Binder design against a SnoaL-like domain-containing protein from Actinomycetes

Target sequence: MTSTTTVIDRLVEAINAHDLDAIETCFAPGYSVTTPAHPARSFTGRENVRRNWEGILAAHPTVYARAESRVHSGDEIWAEWEYTSDVGEHGQFWFRGVAITVISQGVIESARFYVEPVDTEGSPVRW

Starting binder sequence: SKELVKKAERELKKIYDVGGKMNLDVEILTYYKHLMKKNPDLPDEDREEIKKLYEKYYNLSLKKN

The two are predicted to dock like this:
């Protein structure tokens, strides 16, 4: 029995089980996320986490997640995330980057999200 | 063909309707790139129609709450 399981472990397991209820319970009801490189994607409310994953799972039924290289800093967990799927009818869901999660009372209270689509084709830099 | 254009419209609408705010613009772009890569011989007229559909839904995704 491990006593060191974090909510990040629970979230990875929930995503990989494609379990929307389990995903939602990893987050505080008033969860907020900022996406500093894309501020318009920011949102509040854990019900919107559920809606995001509902859409992803519907479009990409083979998606799975991993969270690696974790660093604990106070109440924050910094992790390198990857979400990846097989190539399906809607293409491949494929994201990599860092998410910084603030943990309070065993759930994710807020996050700063720097996870971006993987670009193997060398898209031009956007300025 | 007109069949692919109609399918593209249905699928883009489905992605937009179901998708959450965080990754919706990327999902729409991903589908569009996939569709163009899968159909390299698409007539120019159909290609342009699909591009317009993509641009419509991409712009809508930037405004979704």
């Amino acid at each position: 029995m491990t006593s060191t399981t974090t909510v990040i472990d629970r979230l990875v397991e929930a995503i990989n089980a494609h379990d929307l209820d389990a995903i939602e319970t990893c987050f505080a009801p008033g969860y907020s996320v900022t996406t500093p490189a894309h501020p318009a994607r920011s949102f509040t409310g854990r019900e919107n986490v559920r809606r995001n994953w509902e859409g992803i799972l519907a479009a990409h039924p083979t998606v799975y997640a991993r969270a690696e290289s974790r660093v604990h800093s106070g109440d924050e967990i910094w992790a390198e995330w990857e979400y990846t799927s097989d190539v399906g009818e809607h293409g491949q869901f494929w994201f990599r980057g860092v998410a910084i999660t603030v943990i309070s009372q065993g759930v994710i209270e807020s996050a700063r999200f720097y996870v971006e689509p993987v670009d193997t084709e060398g898209s031009p830099v956007r300025w | 063909s007109k069949e692919l254009v109609k399918k593209a419209e249905r699928e883009l609408k489905k992605i937009y309707d179901v998708g959450g705010k965080m990754n919706l613009d990327v999902e729409i772009l991903t589908y569009y790139k996939h569709l163009m890569k899968k159909n390299p011989d698409l007539p120019d007229e159909d290609r342009e129609e699909i591009k317009k559909l993509y641009e419509k839904y991409y712009n809508l995704s930037l405004k979704k709450n």

No binding measurements went into this account; every structure and effect was predicted.

The first trial made the binder changes p.Lys21Gly, p.Met22Ile and p.Glu27Phe. Loop residue Lys21 had hydrogen-bonded to target Ala40 and Asn52, Met22 had rested against target Phe43 and Phe113, and Glu27, in helix 2, had contacted target His60 and Phe93. When these changes were introduced, predicted binding declined. No reliable binding arrangement emerged, leaving the cause open, and the starting design remained the parent sequence, meaning the best so far.

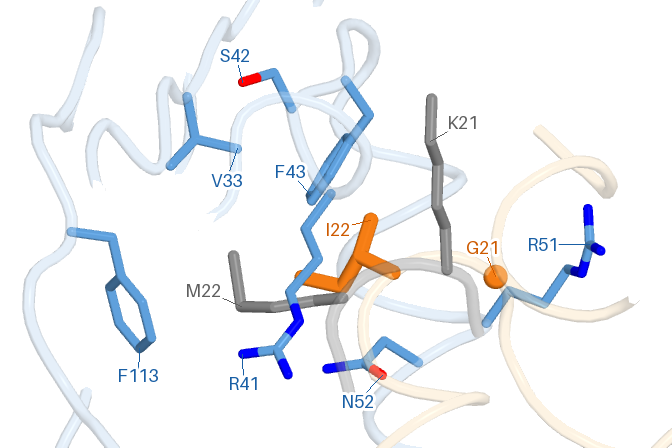
Changes p.Met22Ile and p.Lys21Gly near target Phe43, Asn52 and Phe113, with old side chains gray, new ones orange and target residues blue. Throughout, dashed lines are the polar contacts of just the one model drawn; the description keeps to bonds found in a majority of the models.

Trial 2 made p.Asn23Phe in the loop, where asparagine had touched target Ile56. According to the prediction, this variant bound far better than the parent sequence. The new ring lay among target Asn52, Ile56, Tyr83, Phe93, Phe95 and Phe113, probably filling a largely aromatic pocket that a small polar side chain could not. The change was kept.

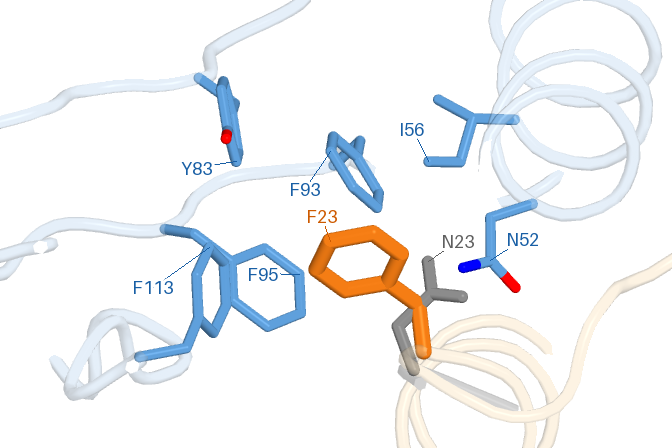
Change p.Asn23Phe with target Ile56, Tyr83, Phe93, Phe95 and Phe113.

Trial 3 combined p.Gly19Arg, p.Val26Leu and p.His34Arg. Loop residue Gly19 had grazed target Arg51 and Gly55; in helix 2, Val26 had met target Phe95 and Pro117, and His34 target Gly88, His90 and Gly91. As a result of these changes, much predicted affinity was lost, and they were dropped. The binder could not be placed with confidence; larger side chains may have crowded the interface.

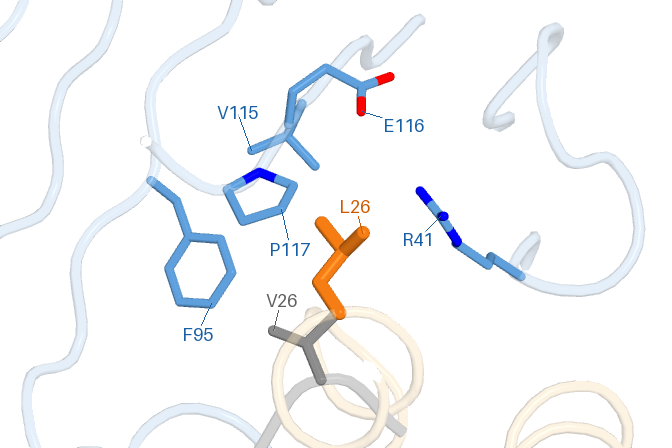
Change p.Val26Leu beside target Phe95 and Pro117.

Trial 4 made p.Glu11Asp, p.Asp25Pro and p.Glu27Val. Glu11, in helix 1, had hydrogen-bonded to target His90, Asp25, in helix 2, had formed a salt bridge with target Arg41, and Glu27 had hydrogen-bonded to target His60. The model suggested that the set greatly hindered recognition, and it was discarded. Those polar links all disappeared, a plausible cause, although their separate costs were unknown.

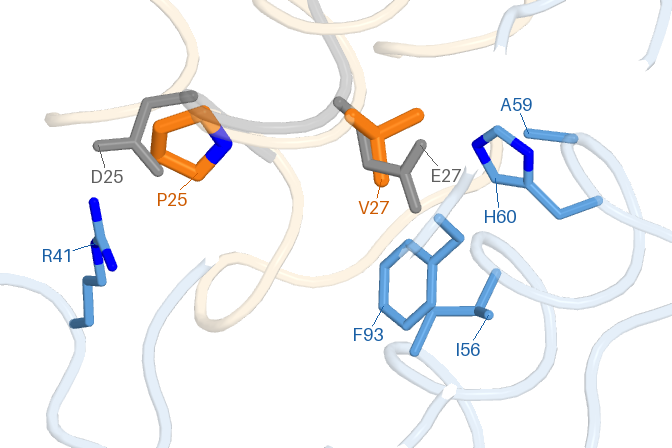
Changes p.Glu27Val and p.Asp25Pro near target Arg41, His60 and Phe93.

Trial 5 joined p.Phe23Leu, at the aromatic pocket, with p.Asp17Glu and p.Met36Leu, at helical positions lacking stable target contact. With these in the parent sequence, predicted binding declined steeply, so none was kept. Leu23 reached only target Arg41 and Phe95, which suggested that hydrophobicity alone could not replace the ring.

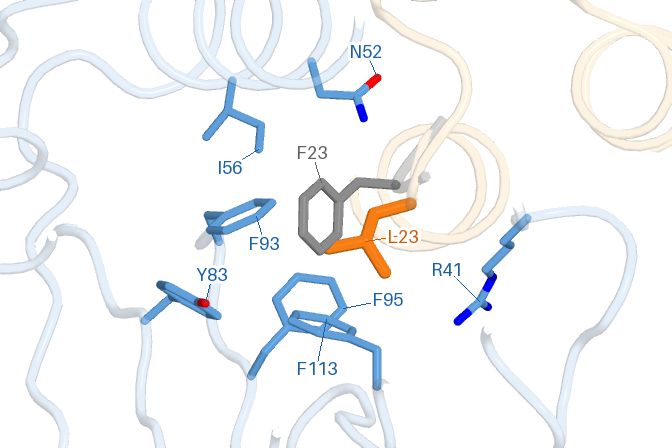
Change p.Phe23Leu with target Arg41, Phe95 and neighboring aromatic residues.

Trial 6 made p.Met22Lys, p.Tyr31Trp and p.Lys33Arg. Met22 had lain against target Val33, Thr35, Phe43 and Phe113; in helix 2, Tyr31 had touched target His90, while Lys33 had no lasting partner. The variant was predicted to bind far worse and was set aside. Its placement was uncertain, but a charge on the mostly nonpolar patch around binder position 22 may have been costly.

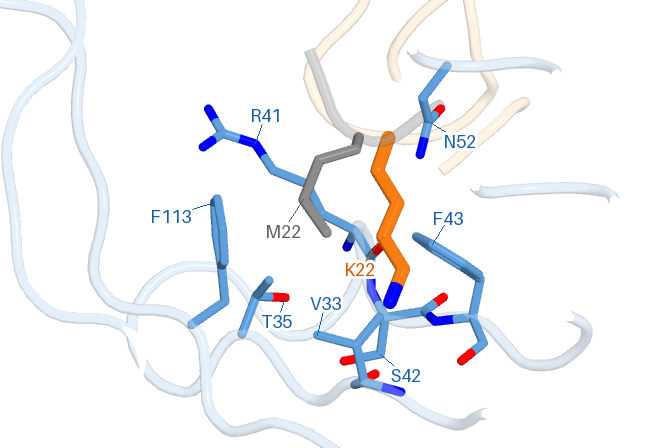
Change p.Met22Lys, overlaid on the earlier design's pose, near target Val33, Phe43 and Phe113.

Trial 7 combined p.Glu11Lys, p.Phe23Leu and p.His34Gln. Glu11 had sat near target Glu89 and His90, Phe23 in the pocket, and His34 against the target loop from Gly88 to Gly91. Predicted affinity fell sharply as a result, and the parent sequence stood. No dependable complex was obtained, though the loss again coincided with removal of the ring.

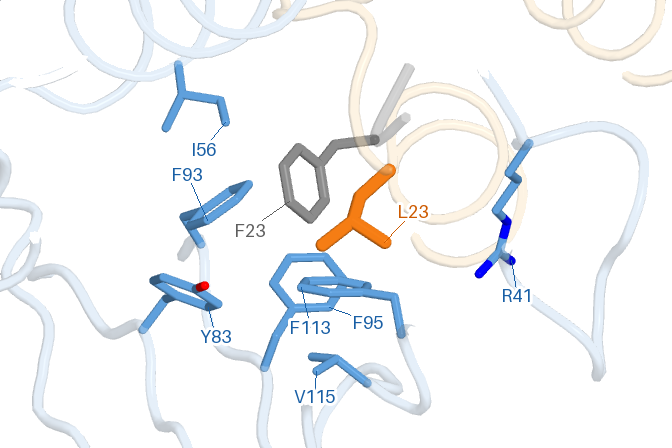
Change p.Phe23Leu near target Tyr83, Phe93, Phe95 and Phe113.

Trial 8 made p.Phe23Tyr alone, adding a hydroxyl to the ring in the pocket. The model suggested that this hindered recognition, and phenylalanine stayed. Tyr23 hydrogen-bonded to the backbone of target Val115 and touched Arg41, Phe95 and Phe113, but left Ile56, Tyr83 and Phe93. Accommodating the hydroxyl apparently drew the ring away from part of the pocket.

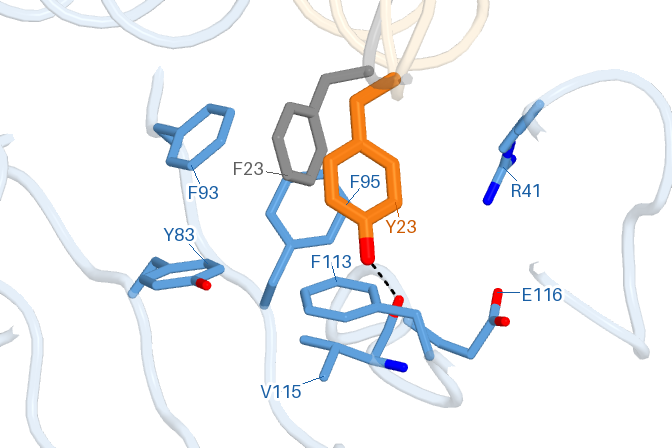
Change p.Phe23Tyr with target Arg41, Phe95, Phe113 and Val115.

Trial 9 made p.Leu29Glu, p.Tyr31His and p.Asn65Asp. Tyr31 had leaned on target His90, while Leu29, in helix 2, and the terminal Asn65 had no steady partners. When the changes were introduced, predicted binding improved, and all were carried forward. Glu29 hydrogen-bonded to the backbone of target Val125, His31 hydrogen-bonded to target His90, and Asp65 brushed target Arg51. Any of these polar additions might have helped.

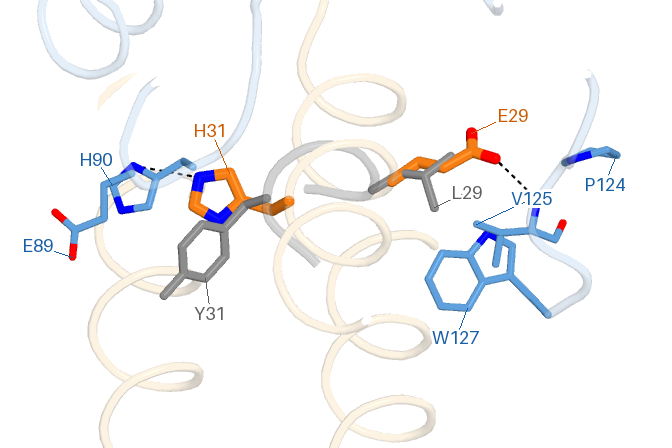
Changes p.Tyr31His and p.Leu29Glu near target His90 and Val125.

Trial 10 made p.Glu27Ile, p.His31Tyr and p.Glu55Asp. Glu27 had lain against target Ile56, His60 and Phe93, hydrogen-bonding to His60; His31 had bonded to target His90; and Glu55, in helix 3, had touched target Trp127. According to the prediction, the variant bound better, and it became the parent sequence. Ile27 kept the same neighbors without the hydrogen bond, the restored Tyr31 simply rested on His90, and Asp55 lost contact. A nonpolar side chain plausibly suited Ile56 and Phe93 better than a charge, although this trial did not isolate it.

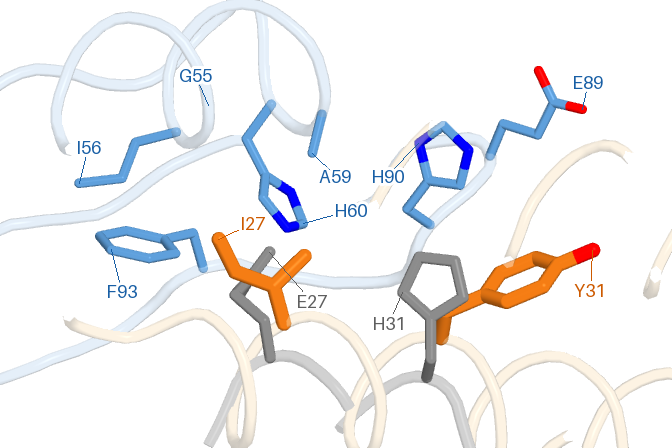
Changes p.Glu27Ile and p.His31Tyr with target Ile56, His60, His90 and Phe93.

Trial 11 made p.Met22Val, where methionine had contacted target Phe43, Asn52 and Phe113. Predicted affinity was neither clearly gained nor lost, and methionine was retained. Val22 still met Phe43 and Asn52, so a shorter hydrophobic side chain seemed sufficient.

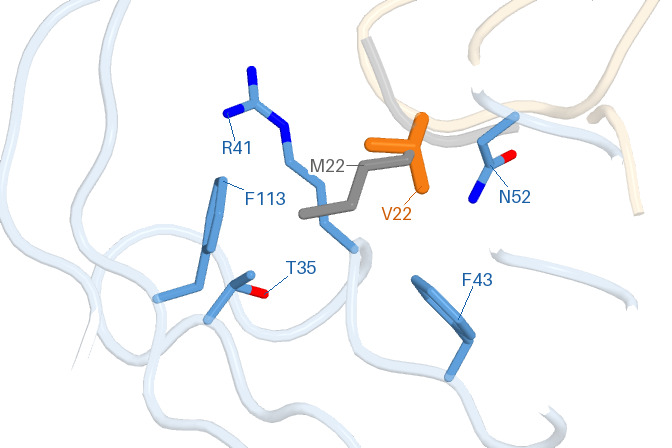
Change p.Met22Val near target Phe43, Asn52 and Phe113.

Trial 12 made p.Ile27Asn, replacing the side chain set against target Ile56, His60 and Phe93. The model suggested that this severely hindered recognition, and isoleucine stayed. Asn27 touched only Phe93, probably being too short and polar to cover the patch. Valine had likewise reached only Phe93 in trial 4.

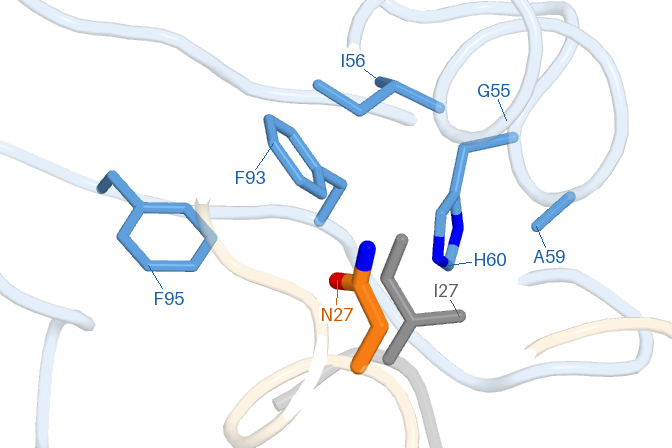
Change p.Ile27Asn with target Ile56, His60 and Phe93.

Trial 13 combined p.Met22Ala, p.Thr30Arg and p.Tyr31Thr. Met22 had contacted target Phe43, Asn52 and Phe113, while Thr30 and Tyr31, in helix 2, had touched target Gly91 and His90 respectively. Once these were introduced, predicted binding declined heavily, and they were dropped. Arg30 hydrogen-bonded to the backbone of target Gln92, Trp94 and Val118, but Ala22 reached neither phenylalanine, and binder His34 no longer lay against target His90. Lost packing may have outweighed the new bonds.

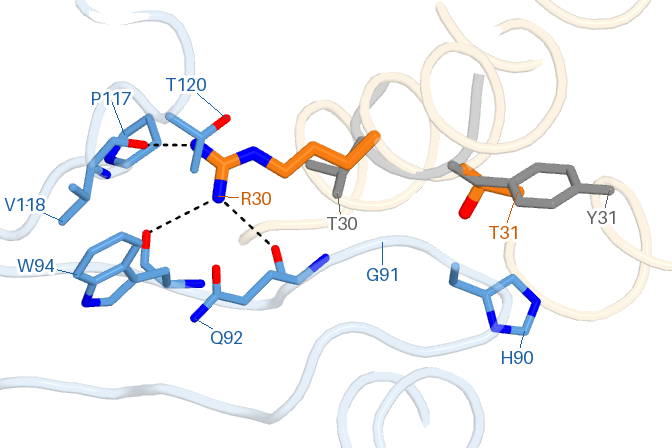
Changes p.Thr30Arg and p.Tyr31Thr near target His90, Gln92, Trp94 and Val118.

Trial 14 made p.Gly20Tyr in the loop, where glycine had formed a backbone-to-backbone hydrogen bond with target Arg51. The variant was predicted to bind about as well as the parent sequence, which was retained. Tyr20 spread over target Phe43, Asn48, Arg51 and Asn52, perhaps just offsetting the loss of that bond.

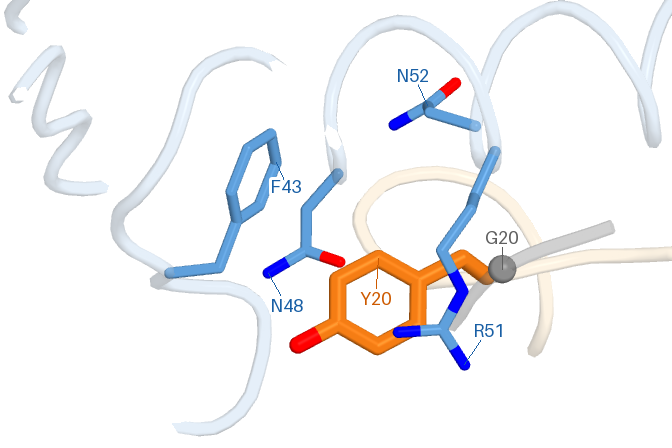
Change p.Gly20Tyr with target Phe43, Asn48, Arg51 and Asn52.

Trial 15 made p.Val18Tyr, p.His34Arg and p.Asp65Lys. Loop residue Val18 had touched target Glu54, His34 had lain along target Gly88, His90 and Gly91, and the backbone of Asp65 had hydrogen-bonded to target Arg51. As a result of the changes, predicted affinity was greatly reduced, and none was kept. Tyr18 met target Ala58 instead, Arg34 preserved the histidine's contacts, and Lys65 lost its partner. Repulsion by Arg51 was possible, but the contacts did not readily explain so large a loss.

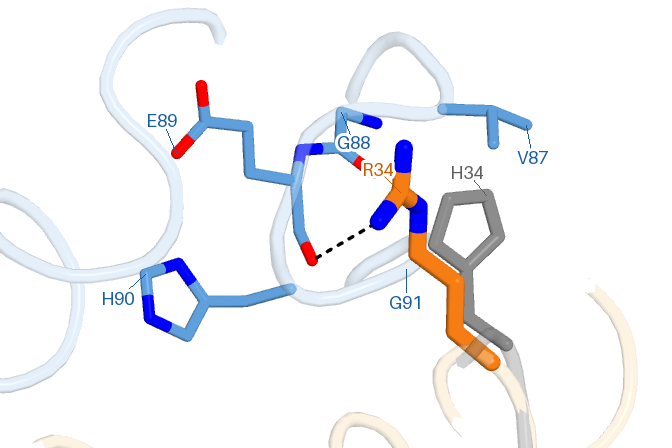
Change p.His34Arg beside target Gly88, His90 and Gly91.

Trial 16 made p.Gly19Gln, where glycine had only skimmed target Arg51 and Gly55. The model suggested that this strongly hindered recognition, so glycine stayed. Gln19 hydrogen-bonded to the backbone of target Asn52 and Ile56, yet binder Gly20 lost its bond to Arg51. The loop probably depended on glycine's small size or backbone freedom.

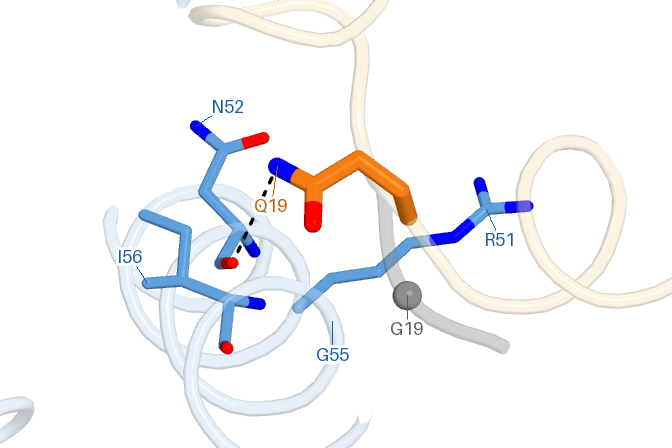
Change p.Gly19Gln with target Arg51, Asn52, Gly55 and Ile56.

Trial 17 combined p.Gly19Glu, p.Asp25Trp and p.Asp65Gln. Gly19 and Asp65 had both sat by target Arg51, and Asp25 had paired with target Arg41. With these introduced, predicted binding declined drastically, and the parent sequence stood. No trustworthy arrangement was found; losing either the glycine or the salt bridge could have contributed.

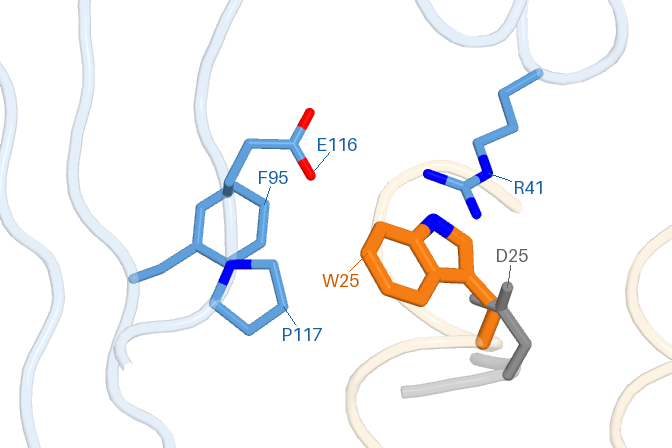
Change p.Asp25Trp near target Arg41, Phe95 and Pro117.

The best design overall came from trial 10. It carried p.Asn23Phe, p.Glu27Ile, p.Leu29Glu, p.Glu55Asp and p.Asn65Asp, and was predicted to bind far better than the start, with a confidently modelled interface.

Final binder sequence: SKELVKKAERELKKIYDVGGKMFLDVIIETYYKHLMKKNPDLPDEDREEIKKLYDKYYNLSLKKD

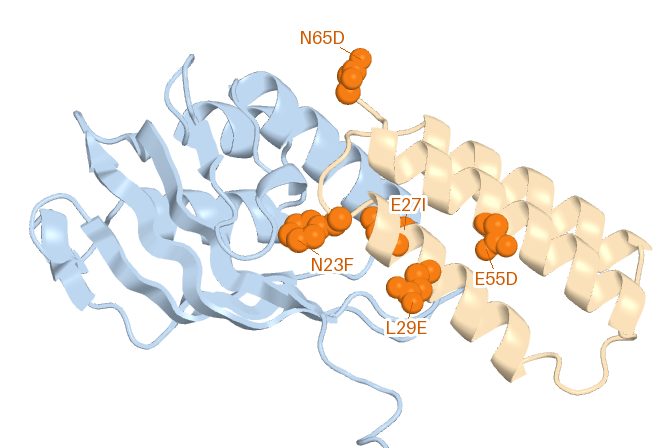
The whole final complex, with the target pale blue, the binder pale orange and side chains differing from the start as orange spheres.

The predictions favored, above all, phenylalanine at binder position 23, in the pocket of target Ile56, Tyr83, Phe93, Phe95 and Phe113. They also favored isoleucine at 27 against target Ile56, His60 and Phe93, methionine or valine at 22 against target Phe43, and glycine at 19. Position 20 tolerated tyrosine without benefit. Binder Asp25 paired with target Arg41, Val26 met target Phe95 and Pro117, and Glu11, Tyr31 and His34 gathered around target His90, though none of these was tested alone. The predictions argued against tyrosine or, less directly, leucine at 23, a short polar residue at 27, larger residues at 19, and trading nonpolar packing for extra hydrogen bonds.